# Side-chain swaps in a nanobody designed against SarS

Target, the HTH-type transcriptional regulator SarS of Staphylococcus aureus: MKYNNHDKIRDFIIIEAYMFRFKKKVKPEVDMTIKEFILLTYLFHQQENTLPFKKIVSDLCYKQSDLVQHIKVLVKHSYISKVRSKIDERNTYISISEEQREKIAERVTLFDQIIKQFNLADQSESQMIPKR

Starting nanobody (VHH): QVQLVESGGGLVQPGGSLRLSCVASGFTSDYTLVNWFRQAPGKEREFVAGVYILDDYVYYADSVKGRFTVSRDDAKNTVYLQMNSLKPEDTGVYYCKRLDFLRREKLWGQGTQVTVSS

Backbone model:
Amino acid sequence: MKYNNHDKIRDFIIIEAYMFRFKKKVKPEVDMTIKEFILLTYLFHQQENTLPFKKIVSDLCYKQSDLVQHIKVLVKHSYISKVRSKIDERNTYISISEEQREKIAERVTLFDQIIKQFNLADQSESQMIPKR
Amino acid sequence: QVQLVESGGGLVQPGGSLRLSCVASGFTSDYTLVNWFRQAPGKEREFVAGVYILDDYVYYADSVKGRFTVSRDDAKNTVYLQMNSLKPEDTGVYYCKRLDFLRREKLWGQGTQVTVSS
């Protein structure tokens, strides 16, 4: 059976409702936006200790102006550091020390715990799909 | 009480290999970061490599990337550091640090000596 446009619309409704409920759950527990949390988790899982800003723009589906603001918040709270190239100041890098990685891992742990506690399948499915 | 024991150090010639072990005794959780550090005499302790157990995410200091490999045996509560192509500058006492974020525990092992010399 093919995945038709009706199935796609239904799935988008379910995903939107799921994300709405998840954002409400996350914000009071972690004191940050979901986009900031996603950015932090992305950075945690990168192989490199220093990343070009251009790579982050390329890998994530954020507006560049929003990404800049999210990075500012994470720098302000000492999760990550911003480094400019001495040779070419157009090149901005994000660096993560081992101490920062430990701080980030604590947040990733909290995120995983929130996800495991977020039992959506039975209750949320009936709430997400409007009854006539 | 959880304790960490490093082992596998020794004397090796340049270009040689060693495999270090970090064994935890007691209960631990998957929400654990295990980092390897090393310290040469008269120098500050420096990060070498690490792993976040929950998702098997492994990361390396630039000085060891491509030469060292982290692996693990969860049944034995053990994290390994495979050190290949060893250089004299790899000489030092190697420590593991285990951070269990669910149990809120930070532990250091007592260290194992690695000496790379002709």
């Amino acid at each position: 059976m093919k995945y038709n446009n009706h199935d796609k619309i239904r799935d988008f409704i379910i995903i939107e409702a799921y994300m709405f409920r998840f954002k409400k759950k996350v914000k009071p527990e972690v004191d940050m936006t979901i986009k900031e949390f996603i950015l932090l988790t992305y950075l945690f899982h990168q192989q490199e200790n220093t990343l070009p800003f251009k790579k982050i723009v390329s890998d994530l589906c954020y507006k560049q102006s929003d990404l800049v603001q999210h990075i500012k918040v994470l720098v302000k709270h000492s999760y990550i550091s911003k480094v400019r190239s001495k040779i070419d100041e157009r090149n901005t890098y994000i660096s993560i020390s081992e101490e920062q990685r430990e701080k980030i891992a604590e947040r990733v742990t909290l995120f995983d715990q929130i996800i495991k506690q977020f039992n959506l399948a039975d209750q949320s499915e009936s709430q997400m799909i409007p009854k006539r | 009480q959880v304790q960490l024991v490093e082992s596998g150090g020794g004397l090796v010639q340049p270009g040689g290999s060693l495999r270090l072990s970090c064994v935890a005794s007691g209960f631990t959780s998957d929400y654990t970061l295990v980092n390897w550090f090393r310290q040469a005499p008269g120098k500050e302790r420096e990060f070498v490599a690490g792993v976040y157990i929950l998702d098997d995410y492994v990361y390396y200091a630039d000085s060891v990337k491509g030469r060292f490999t982290v692996s693990r045996d969860d049944a034995k509560n053990t994290v390994y550091l495979q050190m290949n192509s060893l250089k004299p500058e790899d000489t030092g006492v190697y420590y593991c640090k285990r951070l269990d974020f669910l149990r809120r525990e930070k532990l250091w092992g007592q260290g194992t000596q690695v000496t790379v010399s002709s």

The site was mostly helical. Target F44 and H45 met the nanobody's CDR2, while a stretch from target E98 to K116 faced the CDRs and framework, presenting several acidic side chains and the small A105. Numbering is sequential along each chain rather than by an antibody scheme, and all swaps are in the binder.

All structures and binding effects described here came from computation, not experiment. Each variant was compared with the parent sequence, the best design up to that point, which was kept unless stated otherwise.

## 1. L33E

Predicted binding was much weaker with L33E. In CDR1, binder L33 had packed against target E102, and the variant could not be placed reliably on SarS. A second carboxylate beside E102 probably brought repulsion.

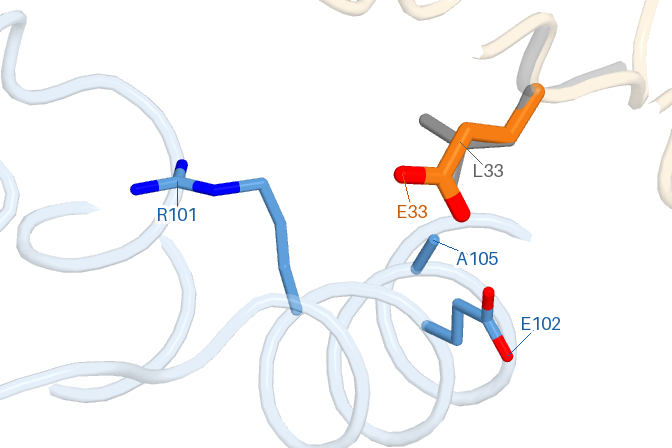
L33E laid onto the parent's pose near target R101, E102 and A105, with the old side chain gray, the new one orange and target residues blue. In every panel, a dashed line is a polar contact in that particular model; the discussion ignores those that don't recur across predictions.

## 2. L99R

L99R left predicted binding essentially unchanged. Binder L99, in CDR3, had rested against target E102, and arginine formed a salt bridge with it instead. The charge pair may only have offset the lost packing and the cost of desolvation.

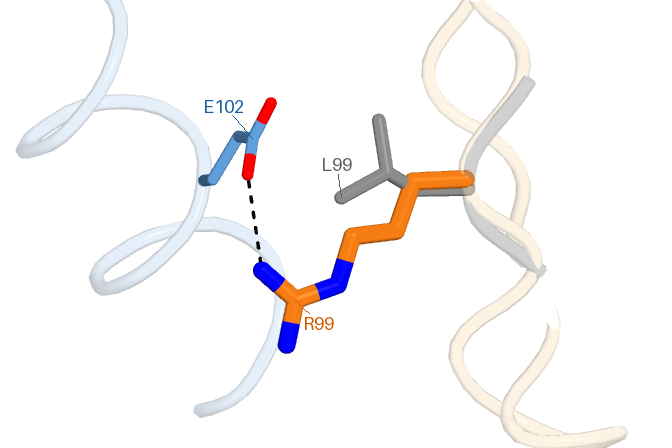
L99R beside target E102.

## 3. L99W

L99W weakened predicted binding sharply. The leucine's contact with target E102 gave way to an uncertain binding mode. Since flexible arginine was tolerated here, the broad, rigid indole may have been the wrong shape.

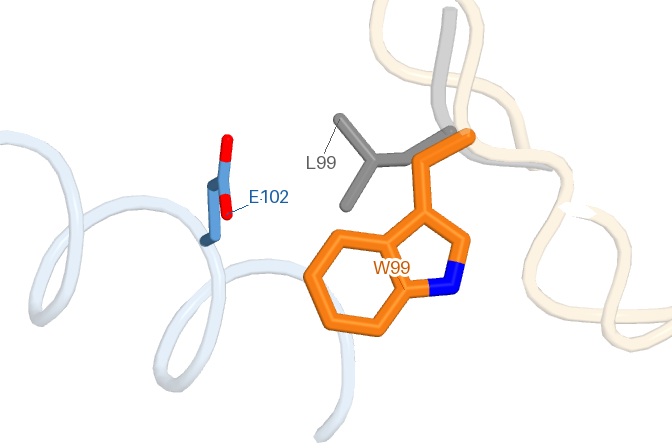
L99W and target E102.

## 4. N35D/D55E

With N35D/D55E, predicted binding was far weaker, and no dependable complex emerged. Binder N35 (CDR1) had grazed target E102, and binder D55 (CDR2) had hydrogen-bonded to target H45. An added acid near E102 or a longer side chain at H45 could each have been responsible.

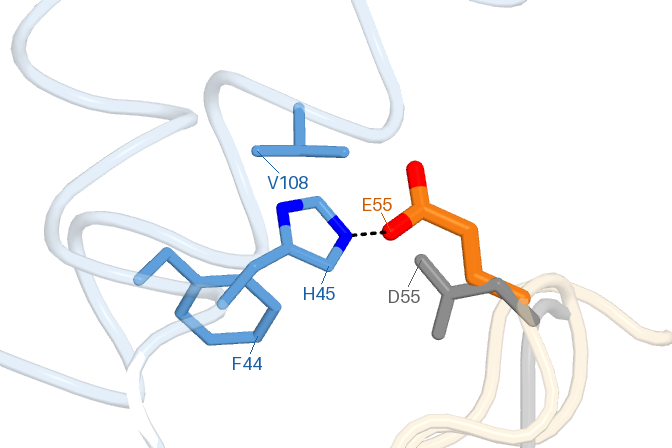
D55E with target F44, H45 and V108.

## 5. L33W

Much weaker predicted binding followed L33W. Leucine had fitted against target E102, whereas the tryptophan variant found no settled orientation. Taken with L33E, this suggested a pocket that accepts neither negative charge nor much extra bulk.

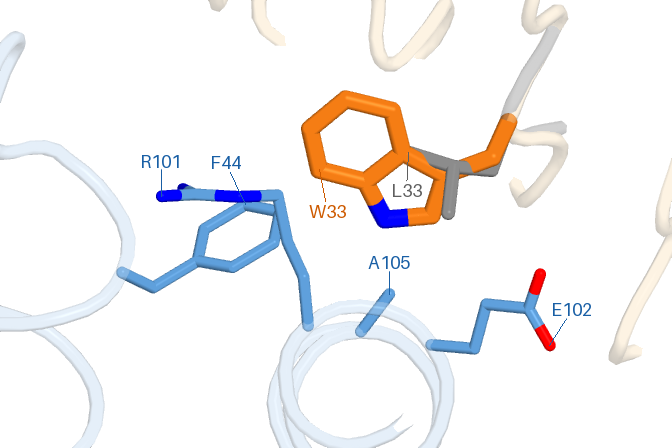
L33W laid onto the parent's pose among target F44, R101, E102 and A105.

## 6. Y59Q/F101H

Y59Q/F101H made predicted binding considerably weaker and left the docking uncertain. Binder Y59 (CDR2) had lain against target R101, and binder F101 (CDR3) had covered target A105, E106 and T109. Both replacements were smaller and more polar, so lost packing was a plausible cause, at either position or both.

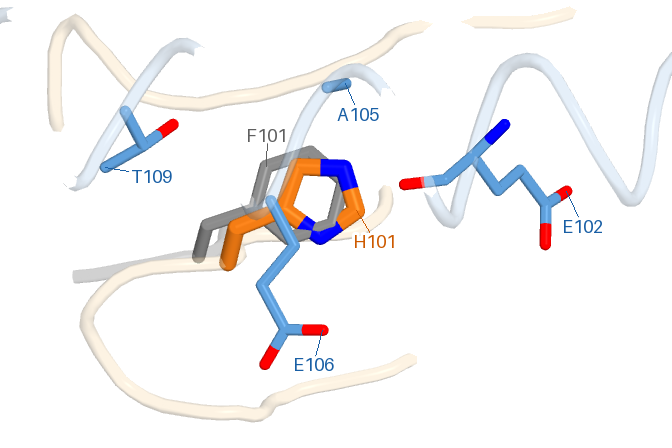
F101H laid onto the parent's pose by target E102, A105, E106 and T109.

## 7. L54Y/K97V

Predicted binding fell steeply with L54Y/K97V, which gave no trustworthy complex. Binder L54 (CDR2) had packed on target D112, and binder K97 (CDR3) had formed a salt bridge with target E102. Valine cannot supply that charge, though crowding by the tyrosine may also have mattered.

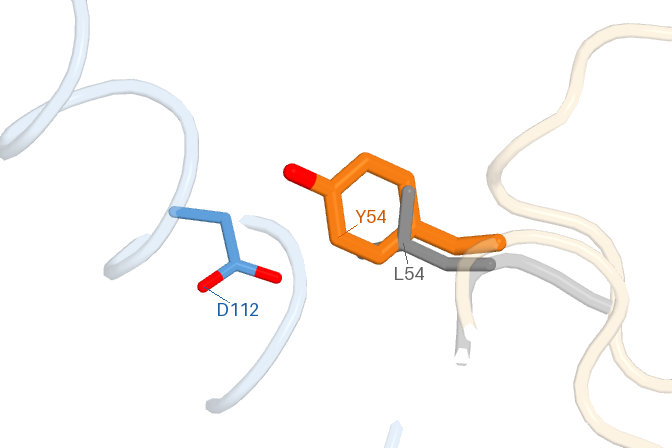
L54Y next to target D112.

## 8. F101Y

F101Y strengthened predicted binding and was carried into the parent sequence. The ring still covered target A105, E106 and T109, and the variant gained a hydrogen bond from this residue to the backbone of target E102. The hydroxyl probably anchored a ring that already fitted. Elsewhere, binder N35 gained a hydrogen bond to target E102 and binder D62 one to target N49, while binder Y52 reached target A105.

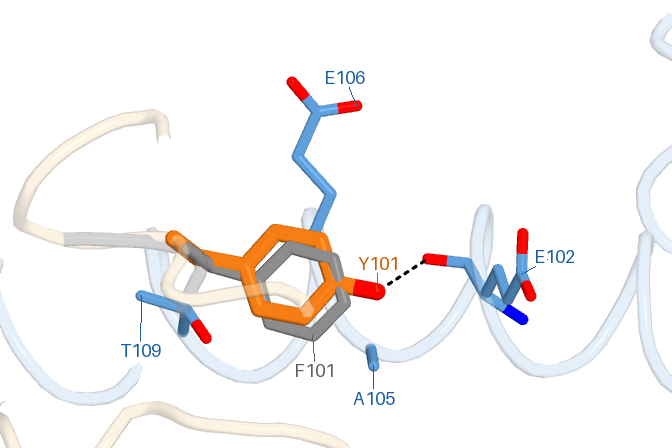
F101Y with target E102, A105, E106 and T109.

## 9. Y101V

Y101V gave far weaker predicted binding. Tyrosine had spanned target A105, E106 and T109 and bonded to the E102 backbone, but with valine the nanobody had no well-defined placement. The short, branched side chain probably could not reach across this patch.

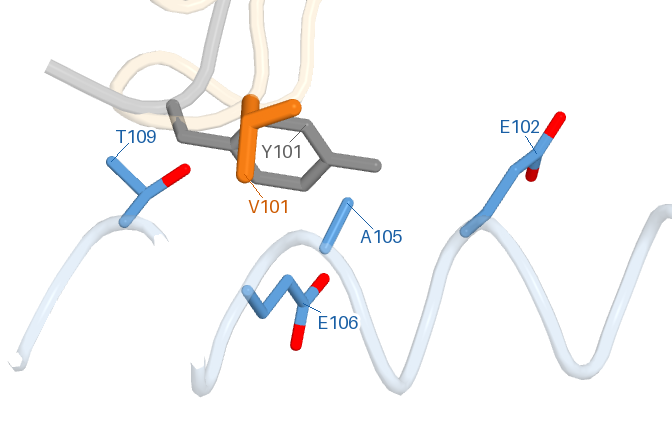
Y101V facing target E102, A105, E106 and T109.

## 10. K97N/Y101S

For K97N/Y101S, predicted binding was greatly weakened, and the complex was poorly defined. The swaps removed the charge that binder K97 had paired with target E102, along with the ring over target A105, E106 and T109. Given Y101V, shrinking binder position 101 might have sufficed, so the lysine's own contribution remained unresolved.

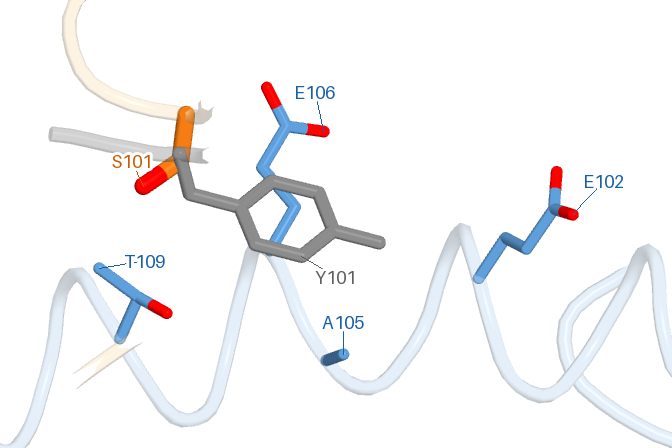
Y101S laid onto the parent's pose near target E102, A105, E106 and T109.

## 11. N35T/Y52F

Predicted binding was stronger with N35T/Y52F, and both swaps entered the parent sequence. Binder T35 gave up the asparagine's hydrogen bond to target E102 and only brushed target E98. In CDR2, binder F52 stayed on target F44 but lost the tyrosine's packing on A105 and V108 and its hydrogen bond to T109.

These losses did not explain the gain, which may have come from a shift in CDR2. Binder Y57 and the V58 backbone formed new hydrogen bonds to target Q47, and Y57 another to the target H45 backbone, while binder Y60 and D62 released target N49. Neither swap could be credited alone.

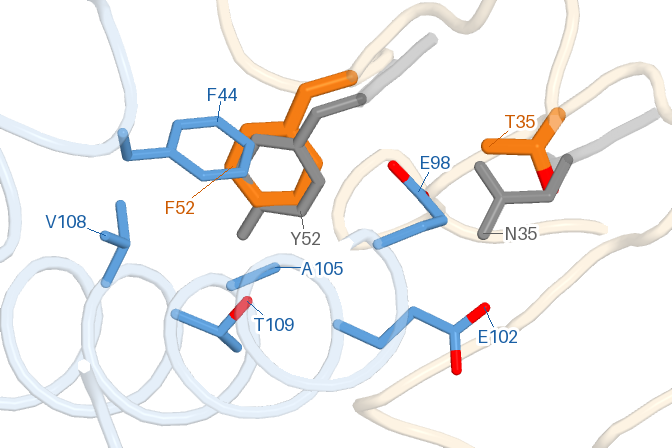
N35T/Y52F with target F44, E98, E102, A105, V108 and T109.

## 12. Y31H/Y59D

Y31H/Y59D resulted in much weaker predicted binding, and the nanobody adopted a different pose. Binder Y31 (CDR1) had packed on target T109, D112 and Q113 and hydrogen-bonded to D112, whereas histidine made no consistent contact. Binder Y59 had packed on target E98 and R101 and hydrogen-bonded to E98; aspartate engaged target T50 instead. Losing both tyrosines, perhaps with repulsion from E98, probably undermined the original arrangement.

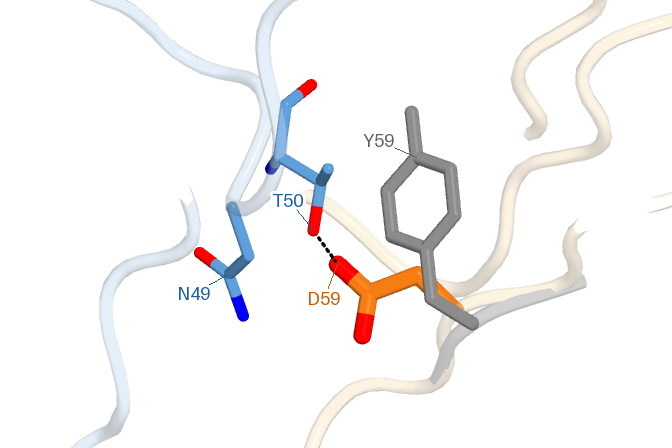
Y59D near target N49 and T50, with the parent laid onto the variant's pose.

## 13. L54S/Y57H

L54S/Y57H markedly weakened predicted binding, leaving no credible placement. Binder L54 had contacted target D112, while binder Y57 had packed on target F44 and H45 and hydrogen-bonded along H45 to Q47. Both swaps reduced the nonpolar surface of CDR2, a likely cost that could not be divided between them.

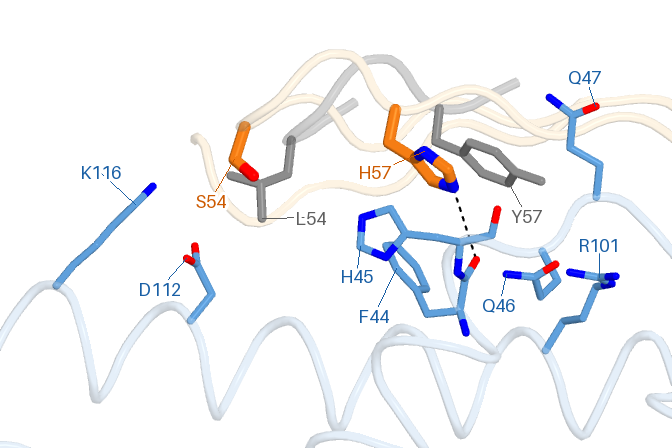
L54S/Y57H with target F44, H45, Q46, Q47, R101, D112 and K116.

## 14. L33Q/Y59R

Predicted binding was far weaker for L33Q/Y59R. Binder Q33 lost the leucine's packing on target E102 and only grazed target F44. Replacing the tyrosine on target E98 and R101, binder R59 formed a salt bridge with E98 and contacted Q47 and N49, but brought its positive charge close to R101. Binder F37 also lost touch with target E98. Repulsion and lost packing may have outweighed the new polar contacts.

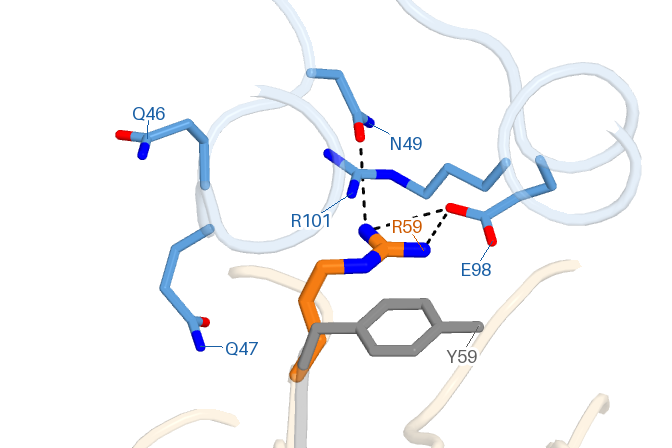
Y59R among target Q46, Q47, N49, E98 and R101.

## 15. V58T

With V58T, predicted binding was weaker. This CDR2 residue hydrogen-bonded to target Q47 through its backbone both before and after the swap. Binder D55 stopped packing on target H45, while binder F52 gained contact with target A105. These small changes did not clearly account for the outcome.

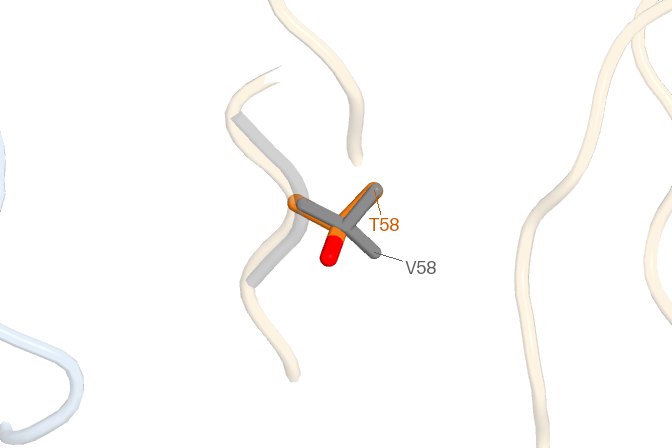
V58T, with no target residue close enough to be drawn.

## 16. D55T/Y57F

D55T/Y57F produced stronger predicted binding and became the parent sequence. Binder T55 retained the aspartate's hydrogen bond and packing with target H45, without its charge. Binder F57 lost the tyrosine's hydrogen bonds but extended its packing from target F44 and H45 to Q46 and Q47, and binder F52 regained target A105. Broader packing with fewer polar groups to desolvate may have helped, although the swaps were not tested separately.

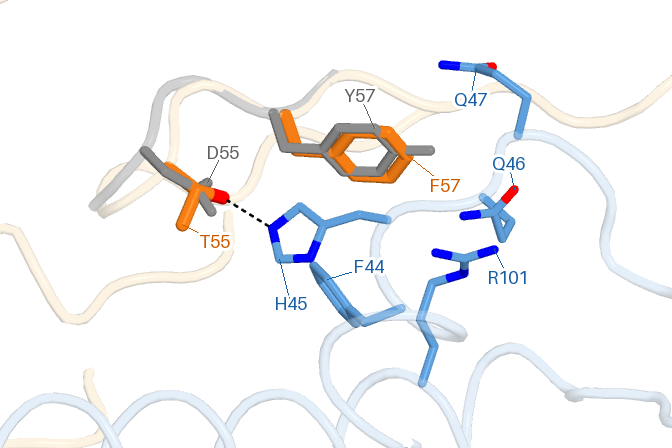
D55T/Y57F with target F44, H45, Q46, Q47 and R101.

## 17. Y101L

Y101L weakened predicted binding. Leucine still packed on target A105, E106 and T109 but lacked the hydrogen bond to the E102 backbone. Binder Y59 also lost target E98, although hydrogen bonds appeared at target N49 and K116. Leucine apparently preserved the packing better than valine had, without matching tyrosine.

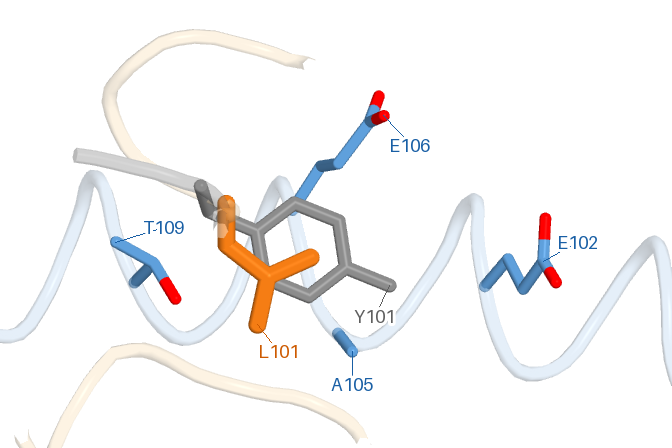
Y101L against target E102, A105, E106 and T109.

## Final design and what SarS favors

The best design was variant 16, carrying N35T/Y52F/D55T/Y57F/F101Y. Its interface was confidently modelled, and its predicted binding was much stronger than that of the starting nanobody.

Final sequence: QVQLVESGGGLVQPGGSLRLSCVASGFTSDYTLVTWFRQAPGKEREFVAGVFILTDFVYYADSVKGRFTVSRDDAKNTVYLQMNSLKPEDTGVYYCKRLDYLRREKLWGQGTQVTVSS

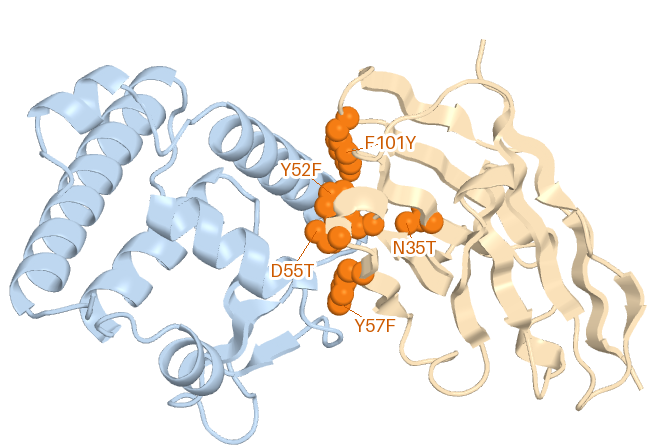
The final complex, with the target pale blue, the binder pale orange and side chains that differ from the start as orange spheres.

The predictions most clearly favored tyrosine at binder position 101, lying across target A105, E106 and T109 and bonding to the E102 backbone. Phenylalanine and leucine served less well, and valine poorly. Against target E102, they favored leucine at binder 33 and either leucine or arginine at binder 99.

Around target F44 to Q47, the preferred binder residues were phenylalanines at 52 and 57, threonine at 55 and valine at 58, with threonine at 35 near target E98. Of these, only position 58 was tested alone. Binder Y31 and L54 at target D112, Y59 at target E98 and R101, and K97 at target E102 also appeared worth keeping, although each was replaced only in double swaps. Framework F37 and F47, which packed on target E98, were never varied.

The predictions disfavored acids near target E102, tryptophan at binder 33 or 99, and, less certainly, positive charge beside target R101 or smaller polar replacements for the contacting aromatics. Overall, they favored well-fitted packing with a few well-placed polar contacts, and an added salt bridge did not by itself improve the design.